The binder covers one end of the target's compact fold, where a late helix lies beside the start and the end of the chain. The helix offers a mixed face, with greasy side chains next to several acidic ones. Around it sit the first few residues of the protein, one aromatic side chain on a strand, a lysine in a nearby loop and the flexible tail. The target is a cyanophage baseplate Pam3 plug gp18 domain-containing protein from unclassified Fibrobacter, and the sequence shown may be only one of its domains. The structures and the verdicts on binding described here were all computed; none was measured at the bench.

Target sequence: MIKIPVNTNNCSYLVEKVNIEGTMLNIRLLWNWRDGFWYGDFETVNGKRCGIRLVPNSRLLRSHNNVLENGELAIFKREKTCAEPLNHDNLGKAYILHYLTKDDVNVFIEAGML

Starting binder sequence: HRVARILRRIRRLISSDDFREDVEEILDIAAELYEEILEEGESDPFLQIFENFVEIFDMVLDQAKEQGMSKRRLKRVIRKLLRILRRALEQINQ

Modelled complex:
């Protein structure tokens, strides 16, 4: 499991590139003021998936995962005691974007976390 | 040889049908392995592997406590996690 650093710096838009196990992942994050959700575009040499609503405790790429082959993206609380929902200000702080290997996904599904 | 000793301890724990040892003993074993790695060196590649293991393990325990996971289900999850750890350690050793 790899934590993907995200620093929005109070902005509603972020573009970054990260190396995930030798594969470059391009990330574009956009906050939609109208519905109050973060949306992500994710791209590698293997494919592109756009317009993914960032929902915690959910497999973000599951149905369209030609982007990371056997890998997955998920968002979890950094602290169990966090009472806030995911919002404009806490992405990359109270809520952390993670890369999960196939084995990591299987552990979290069995544990009921995905 | 140090990796081999750690792997033998993990394999023994995974193979035990008598899971009378509770979650706290599993955490103690993980902490001992982590301390051994810290004593071995600063840039030891095991450090990242064990930090990842401990983080996932801690998240699983929080979930188990919060959602009331059965002892049998928790054992299955922990065994999966320990197999991931073993596999990662074997890759470094070879």
């Amino acid at each position: 499991m790899i934590k993907i650093p995200v620093n929005t710096n109070n902005c509603s838009y972020l573009v970054e590139k990260v190396n995930i196990e030798g594969t470059m992942l391009n990330i574009r994050l956009l906050w939609n003021w109208r519905d109050g959700f973060w949306y992500g575009d994710f791209e590698t040499v293997n494919g592109k998936r756009c317009g993914i609503r960032l929902v915690p405790n959910s497999r973000l790429l599951r149905s369209h995962n030609n982007v990371l082959e056997n890998g997955e993206l998920a968002i979890f609380k950094r602290e169990k005691t966090c009472a806030e929902p995911l919002n404009h200000d806490n992405l990359g702080k109270a809520y952390i974007l993670h890369y999960l290997t196939k084995d990591d996904v299987n552990v979290f599904i069995e544990a009921g976390m995905l | 040889h140090r990796v081999a000793r750690i792997l033998r301890r993990i394999r023994r724990l995974i193979s035990s049908d008598d899971f009378r040892e509770d979650v706290e003993e599993i955490l103690d074993i993980a902490a001992e392995l982590y301390e051994e790695i810290l004593e071995e060196g600063e840039s030891d590649p095991f450090l990242q592997i064990f930090e990842n293991f401990v983080e996932i393990f801690d998240m699983v325990l929080d979930q188990a406590k919060e959602q009331g996971m059965s002892k049998r289900r928790l054992k299955r999850v922990i065994r999966k996690l320990l197999r991931i750890l073993r596999r990662a350690l074997e890759q470094i050793n070879q």

The starting binder, a 94-residue helical minibinder, made its modelled contacts mostly through its third and fourth helices. On helix 3, N52, E55, I56 and M59 gathered around the target's M1, with I56 and M59 also reaching F108. V60 touched the target's A111, D62 lay against its K80, and Q63 hydrogen-bonded to the backbone of G112. On helix 4, R73, R76, V77 and the binder's own K80 met the target's E110, while I84 and R87 met D103. This was the first incumbent.

The run opened with V77E, in the middle of helix 4, where the valine had rested on the target's E110 and A111. The V77E variant was predicted to bind the target far less avidly than the incumbent, which stayed in place. The model could not settle on a reliable position for E77. A likely reason is that the mutation put an acid where a greasy side chain had sat, close to the acidic E110.

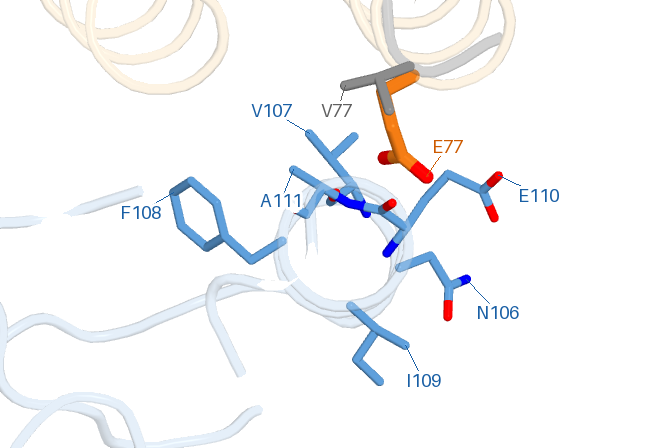
Close-up of V77E laid onto the earlier design's pose, with the old side chain gray, the new one orange and target residues including E110 and A111 blue. Dashes in these pictures mark polar contacts in a single prediction; the text follows the consensus of the predictions, so the two can differ.

Next came V60F, on helix 3, where the valine had touched the target's A111. Grafting V60F onto the incumbent loosened its predicted grip on the target severely, so the mutation was dropped. Yet F60 was modelled against more of the target than before: V107, F108, A111 and M113. The contacts don't explain the loss; the ring may simply have been too large for the space.

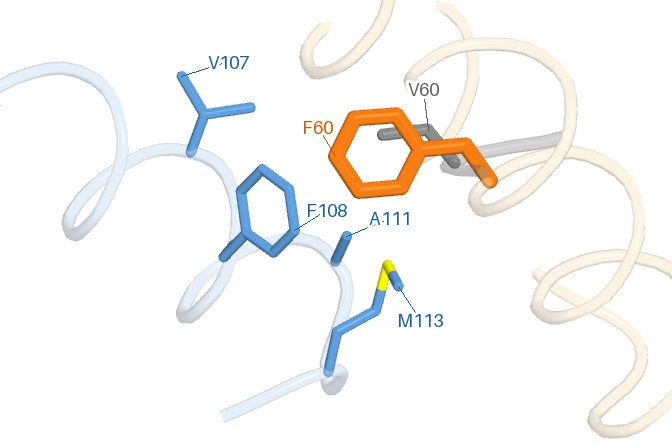
Close-up of V60F beside the target's V107, F108, A111 and M113.

The following variant joined E66D + L81I. E66 had only grazed the target's K80, and L81 had only grazed V107. The variant showed essentially unchanged predicted binding, and the incumbent was kept. D66 still grazed K80, while I81 now rested properly against V107. Both mutations were conservative, one acid for another and one greasy side chain for another, which probably accounts for the small effect.

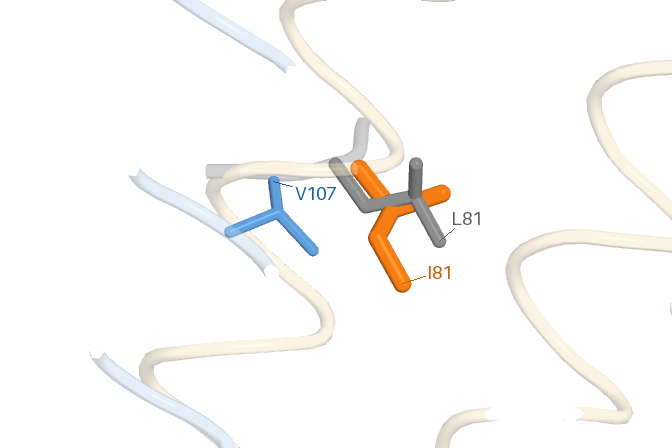
Close-up of L81I beside the target's V107.

M59N + V60P changed two neighbors on helix 3. M59 had filled the space between the target's M1, F76, F108 and M113, and V60 had touched A111. For this variant, we'd expect binding to be much weaker than the incumbent's, which carried on unchanged. Neither new side chain had a trustworthy modelled position. A polar group on a greasy surface and a proline inside a helix are both plausible culprits, and the pair can't be separated here.

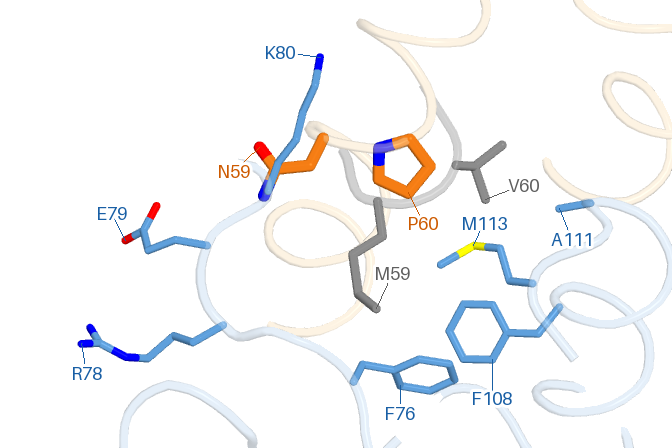
Close-up of M59N and V60P laid onto the earlier design's pose, near the target's F76, F108, A111 and M113.

V60T + K80Y returned to position 60 and also replaced the binder's K80, which had formed a salt bridge with the target's E110. The variant was predicted to bind less avidly than the incumbent, and was not carried forward. T60 touched V107, F108 and A111, and Y80 lay against N106, V107 and E110. Against those gains, Q63 lost its hydrogen bond to the backbone of G112 and D62 its contact with the target's K80. Replacing a positive charge opposite E110 with a neutral ring may have contributed, though the trial doesn't isolate it.

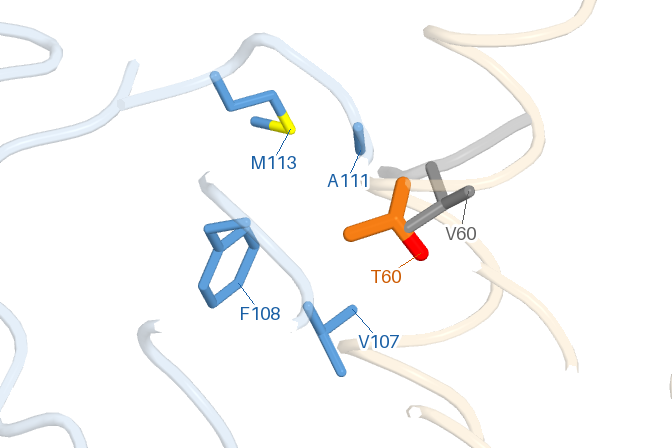
Close-up of V60T beside the target's V107, F108, A111 and M113.

L81I was then tried alone, with L81 again only skimming the target's V107. Grafting it onto the incumbent left the predicted grip about the same, and the incumbent stood. I81 gained firmer contact with V107, while N52 lost its packing against M1. The two side chains are the same size and equally greasy, so a near-neutral result is unsurprising.

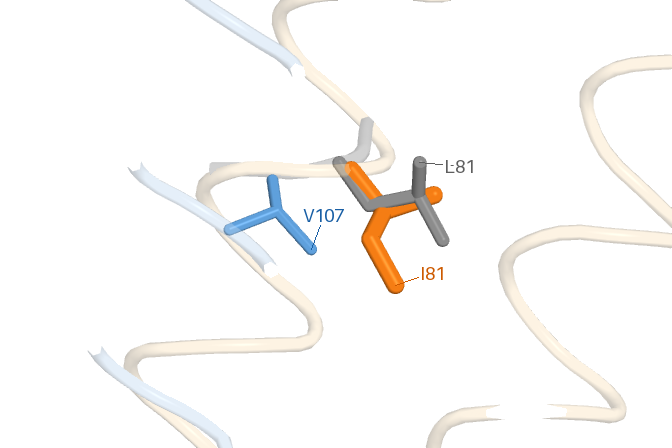
Close-up of L81I, tested alone, beside the target's V107.

K65V + R73F followed. K65 had scarcely met the target's K80, whereas R73 had hydrogen-bonded to the backbone of E110. This variant showed far poorer predicted binding than the incumbent, which remained. V65 had no lasting contact, and F73 lay on E110 and A111. Loss of the arginine's hydrogen bond and positive charge beside an acid is the likelier cause, but K65V was not tested separately.

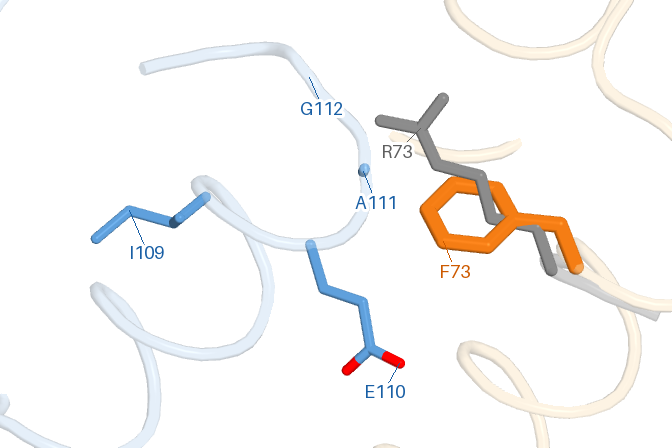
Close-up of R73F beside the target's I109, E110, A111 and G112.

K80R + I84A altered two helix 4 positions: the binder's K80, paired with the target's E110, and I84, resting on D103. For this variant, we'd expect binding to be on par with the incumbent's, so nothing was carried forward. R80 kept the salt bridge and also packed on E110, and A84 still touched D103. Keeping the positive charge probably helped to hold the balance.

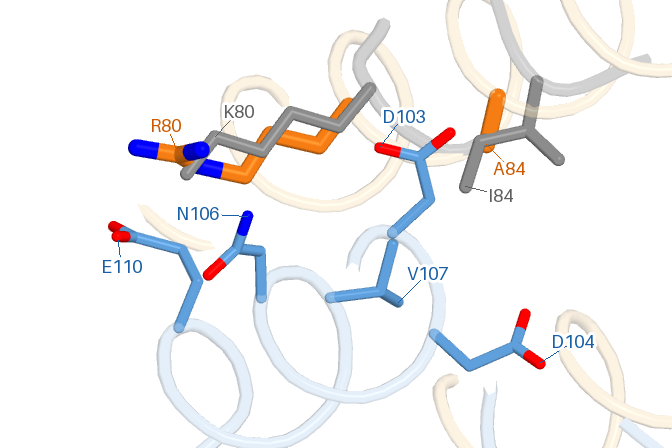
Close-up of K80R and I84A beside target residues including D103, N106, V107 and E110.

I56N replaced a helix 3 isoleucine that had sat against the target's M1 and F108. The I56N variant was predicted to bind far less avidly than the incumbent, which was retained. N56 gained a hydrogen bond to D104 and still touched F108, but contact with M1 was gone, and N52 lost its packing there too. The new hydrogen bond apparently did not repay the loss of a greasy side chain.

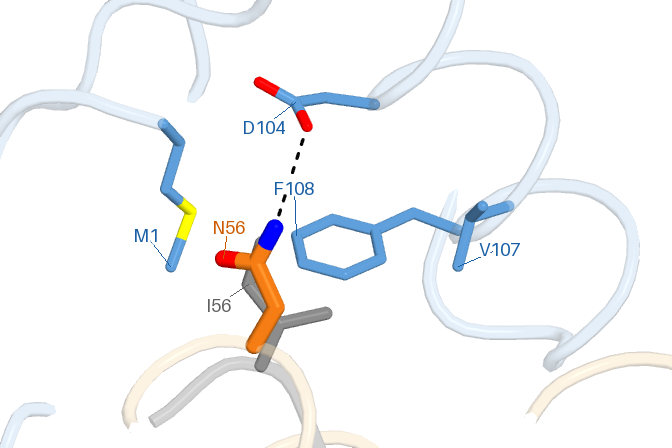
Close-up of I56N beside the target's M1, D104, V107 and F108.

M69N + V77N put asparagine at two greasy positions: M69, in the loop between the helices, which had packed on the target's A111, and V77, which had packed on E110 and A111. Grafting the pair onto the incumbent greatly loosened its predicted grip, and both were discarded. N69 only brushed A111, while N77 hydrogen-bonded to the backbone of V107 and touched E110. As with V77E, a polar side chain had replaced the valine, which may be the common fault, although M69N could share the blame.

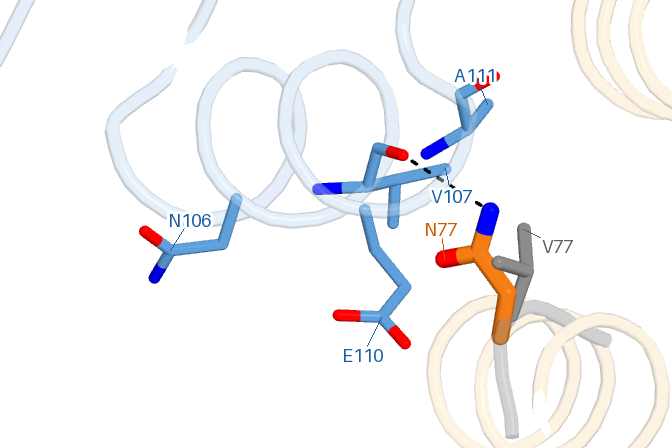
Close-up of V77N beside the target's N106, V107, E110 and A111.

D62E lengthened a helix 3 acid that lay against the target's K80. The variant showed about the same predicted binding, leaving the incumbent in place. E62 kept that contact. The negative charge facing a lysine was preserved, which probably explains the tolerance.

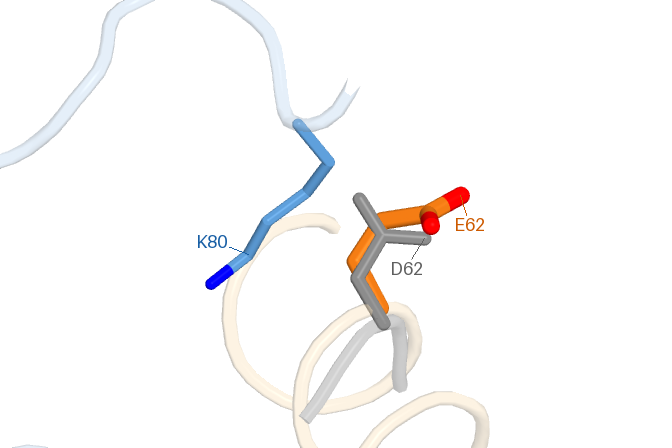
Close-up of D62E beside the target's K80.

R76D + I84D placed two acids on helix 4. R76 had formed a salt bridge with the target's E110, and I84 had packed on D103. For this variant, we'd expect weaker binding than the incumbent's, and the incumbent was kept. D76 hardly met E110, and D84 sat close to D103, like charge against like. Repulsion from this acidic patch is the probable reason, with the two contributions unresolved.

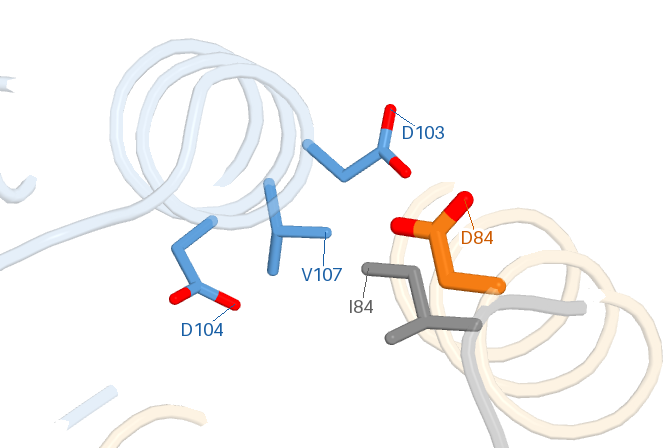
Close-up of I84D beside the target's D103, D104 and V107.

E55K + R76H came next. E55 had packed on the target's M1 and formed a salt bridge with K3; R76 had its salt bridge with E110. The variant was predicted to bind less avidly than the incumbent, and was set aside. K55 still touched M1, and H76 hydrogen-bonded to E110, but both salt bridges were gone. Weaker charge pairing is a reasonable inference, without saying which mutation mattered more.

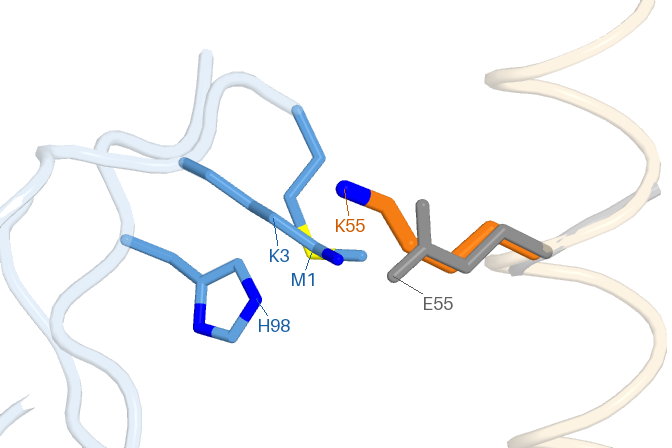
Close-up of E55K beside the target's M1, K3 and H98.

E55M tested position 55 alone, again removing the salt bridge with the target's K3. Grafting it onto the incumbent left the predicted grip about the same, so the incumbent stayed. M55 packed on both M1 and K3, while N52 lost its packing on M1. Greasy contact seems to have made up for the missing charge pair.

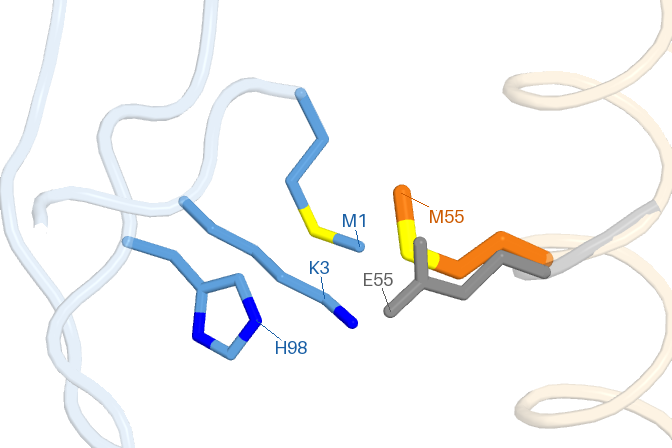
Close-up of E55M beside the target's M1, K3 and H98.

Q63H changed a helix 3 residue that had hydrogen-bonded to the backbone of the target's G112 and packed on M113. The Q63H variant showed better predicted binding, and it became the new incumbent. H63 hydrogen-bonded to the backbone of A111 instead and kept its contact with M113; the binder's K80 also came to rest on N106. The contacts shifted only a little, so they don't fully explain the gain.

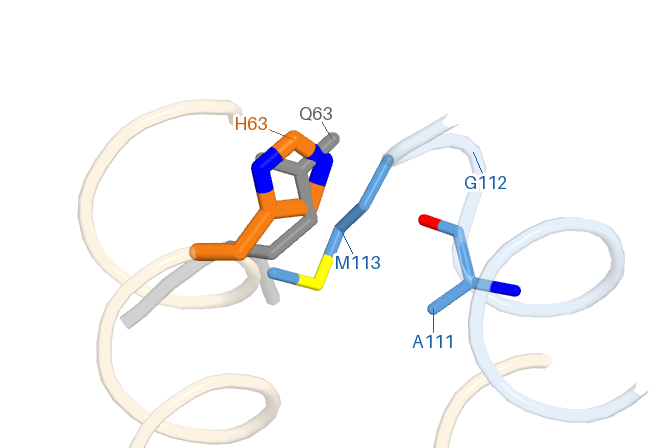
Close-up of Q63H beside the target's A111, G112 and M113.

On that background, N52L + M59L made two helix 3 positions leucine. N52 had packed on the target's M1 and hydrogen-bonded to its backbone, and M59 had sat among M1, F76, F108 and M113. For this variant, we'd expect binding much weaker than the incumbent's, which held its place. L52 kept only packing on M1. L59 kept F76 and M113, lost M1 and F108, and picked up R78. The lost hydrogen bond and the poorer greasy contact may both have counted.

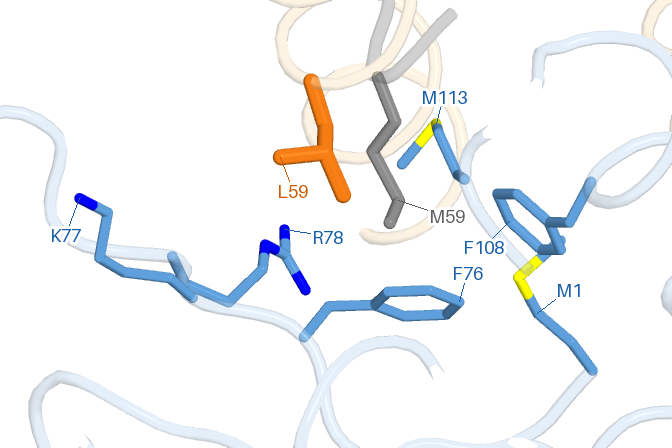
Close-up of M59L beside target residues including M1, F76, R78, F108 and M113.

N52S + R76K altered both helices, with N52 still bonded to the backbone of the target's M1 and R76 still paired with E110. This variant was predicted to bind more avidly than the incumbent and replaced it. S52 kept the hydrogen bond and the packing on M1; K76 kept the salt bridge and added packing on E110. Q48 gained a hydrogen bond to the backbone of M1, and I56 a contact with D104. Both changes preserved the chemistry of the original side chain, but the gain can't be assigned to either one.

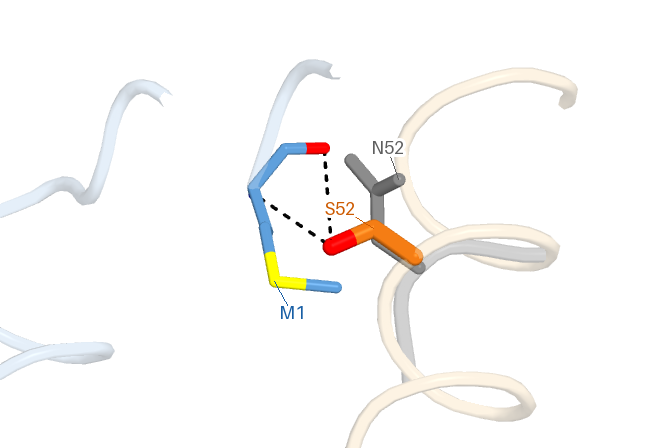
Close-up of N52S beside the target's M1.

M59L + R87K was built on this new incumbent. M59 had its usual four greasy neighbors, and R87 a salt bridge with the target's D103. Grafting the pair loosened the predicted grip, and neither was kept. L59 lost M113 and gained R78, K87 hardly reached D103, and Q48 lost its hydrogen bond to M1. Less greasy contact at 59 and a weakened charge pair at 87 are both possible causes.

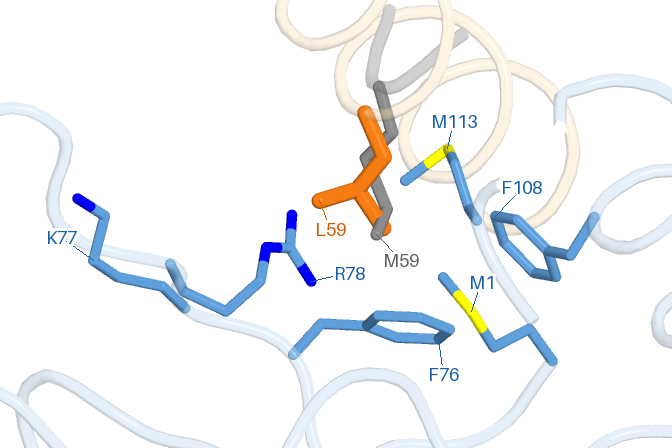
Close-up of M59L, from the variant with R87K, beside target residues including M1, F76, R78 and F108.

M59L was finally tried alone, against the same contacts with the target's M1, F76, F108 and M113. It showed poorer predicted binding, and the incumbent remained. L59 again exchanged M113 for R78, E55 turned toward R78 and away from M1, and Q48 again lost its hydrogen bond. So M59L was enough by itself to lower the prediction, perhaps because leucine is shorter than methionine.

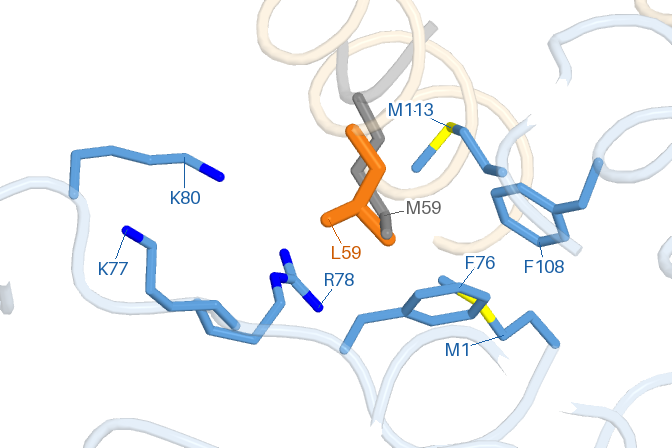
Close-up of M59L, tested alone, beside target residues including M1, F76, R78, F108 and M113.

The best design overall was therefore the one carrying N52S, Q63H and R76K, predicted to bind far better than the starting binder.

Final binder sequence: HRVARILRRIRRLISSDDFREDVEEILDIAAELYEEILEEGESDPFLQIFESFVEIFDMVLDHAKEQGMSKRRLKKVIRKLLRILRRALEQINQ

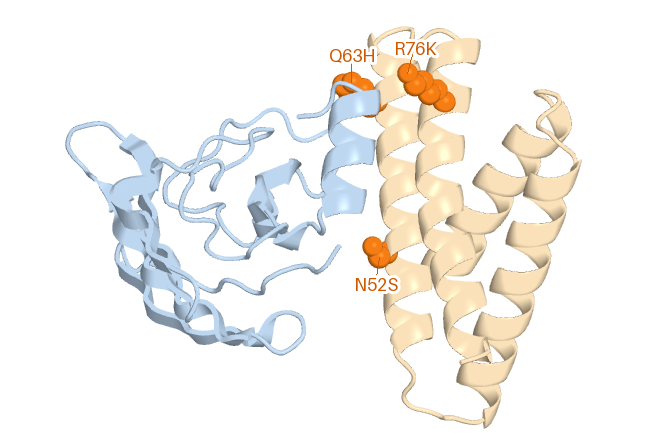
The whole final complex, with the target pale blue, the binder pale orange and the side chains that differ from the start shown as orange spheres.

Taken together, the predictions favor a binder that meets this target with a greasy core and a positively charged flank. The core is I56 and M59 on helix 3, against the target's M1, F76 and F108, with V77 on helix 4 against A111. These positions want greasy side chains: asparagine at 56 was heavily penalized, as was every polar replacement at 77, and even leucine at 59 fell short of methionine. Position 60 is best left as valine, since phenylalanine was predicted far worse and threonine and proline fared badly in combinations.

The flank faces the target's E110 and D103. Positive side chains suit positions 76 and 80, where swaps between arginine and lysine appeared in variants that held level or improved. R73 and R87 probably belong to the same group, though their replacements were tested only alongside other mutations. Acids facing this patch are best avoided. On the other side, an acid at 62 suits the target's K80, and aspartate and glutamate serve equally well. Position 55 tolerates glutamate or methionine, while lysine there, near K3, remains doubtful. Small polar side chains that hydrogen-bond to the target's backbone are favored at 52 and, in the form of histidine, at 63. Added contacts alone are a poor guide: V60F gained several and was still predicted to bind far worse.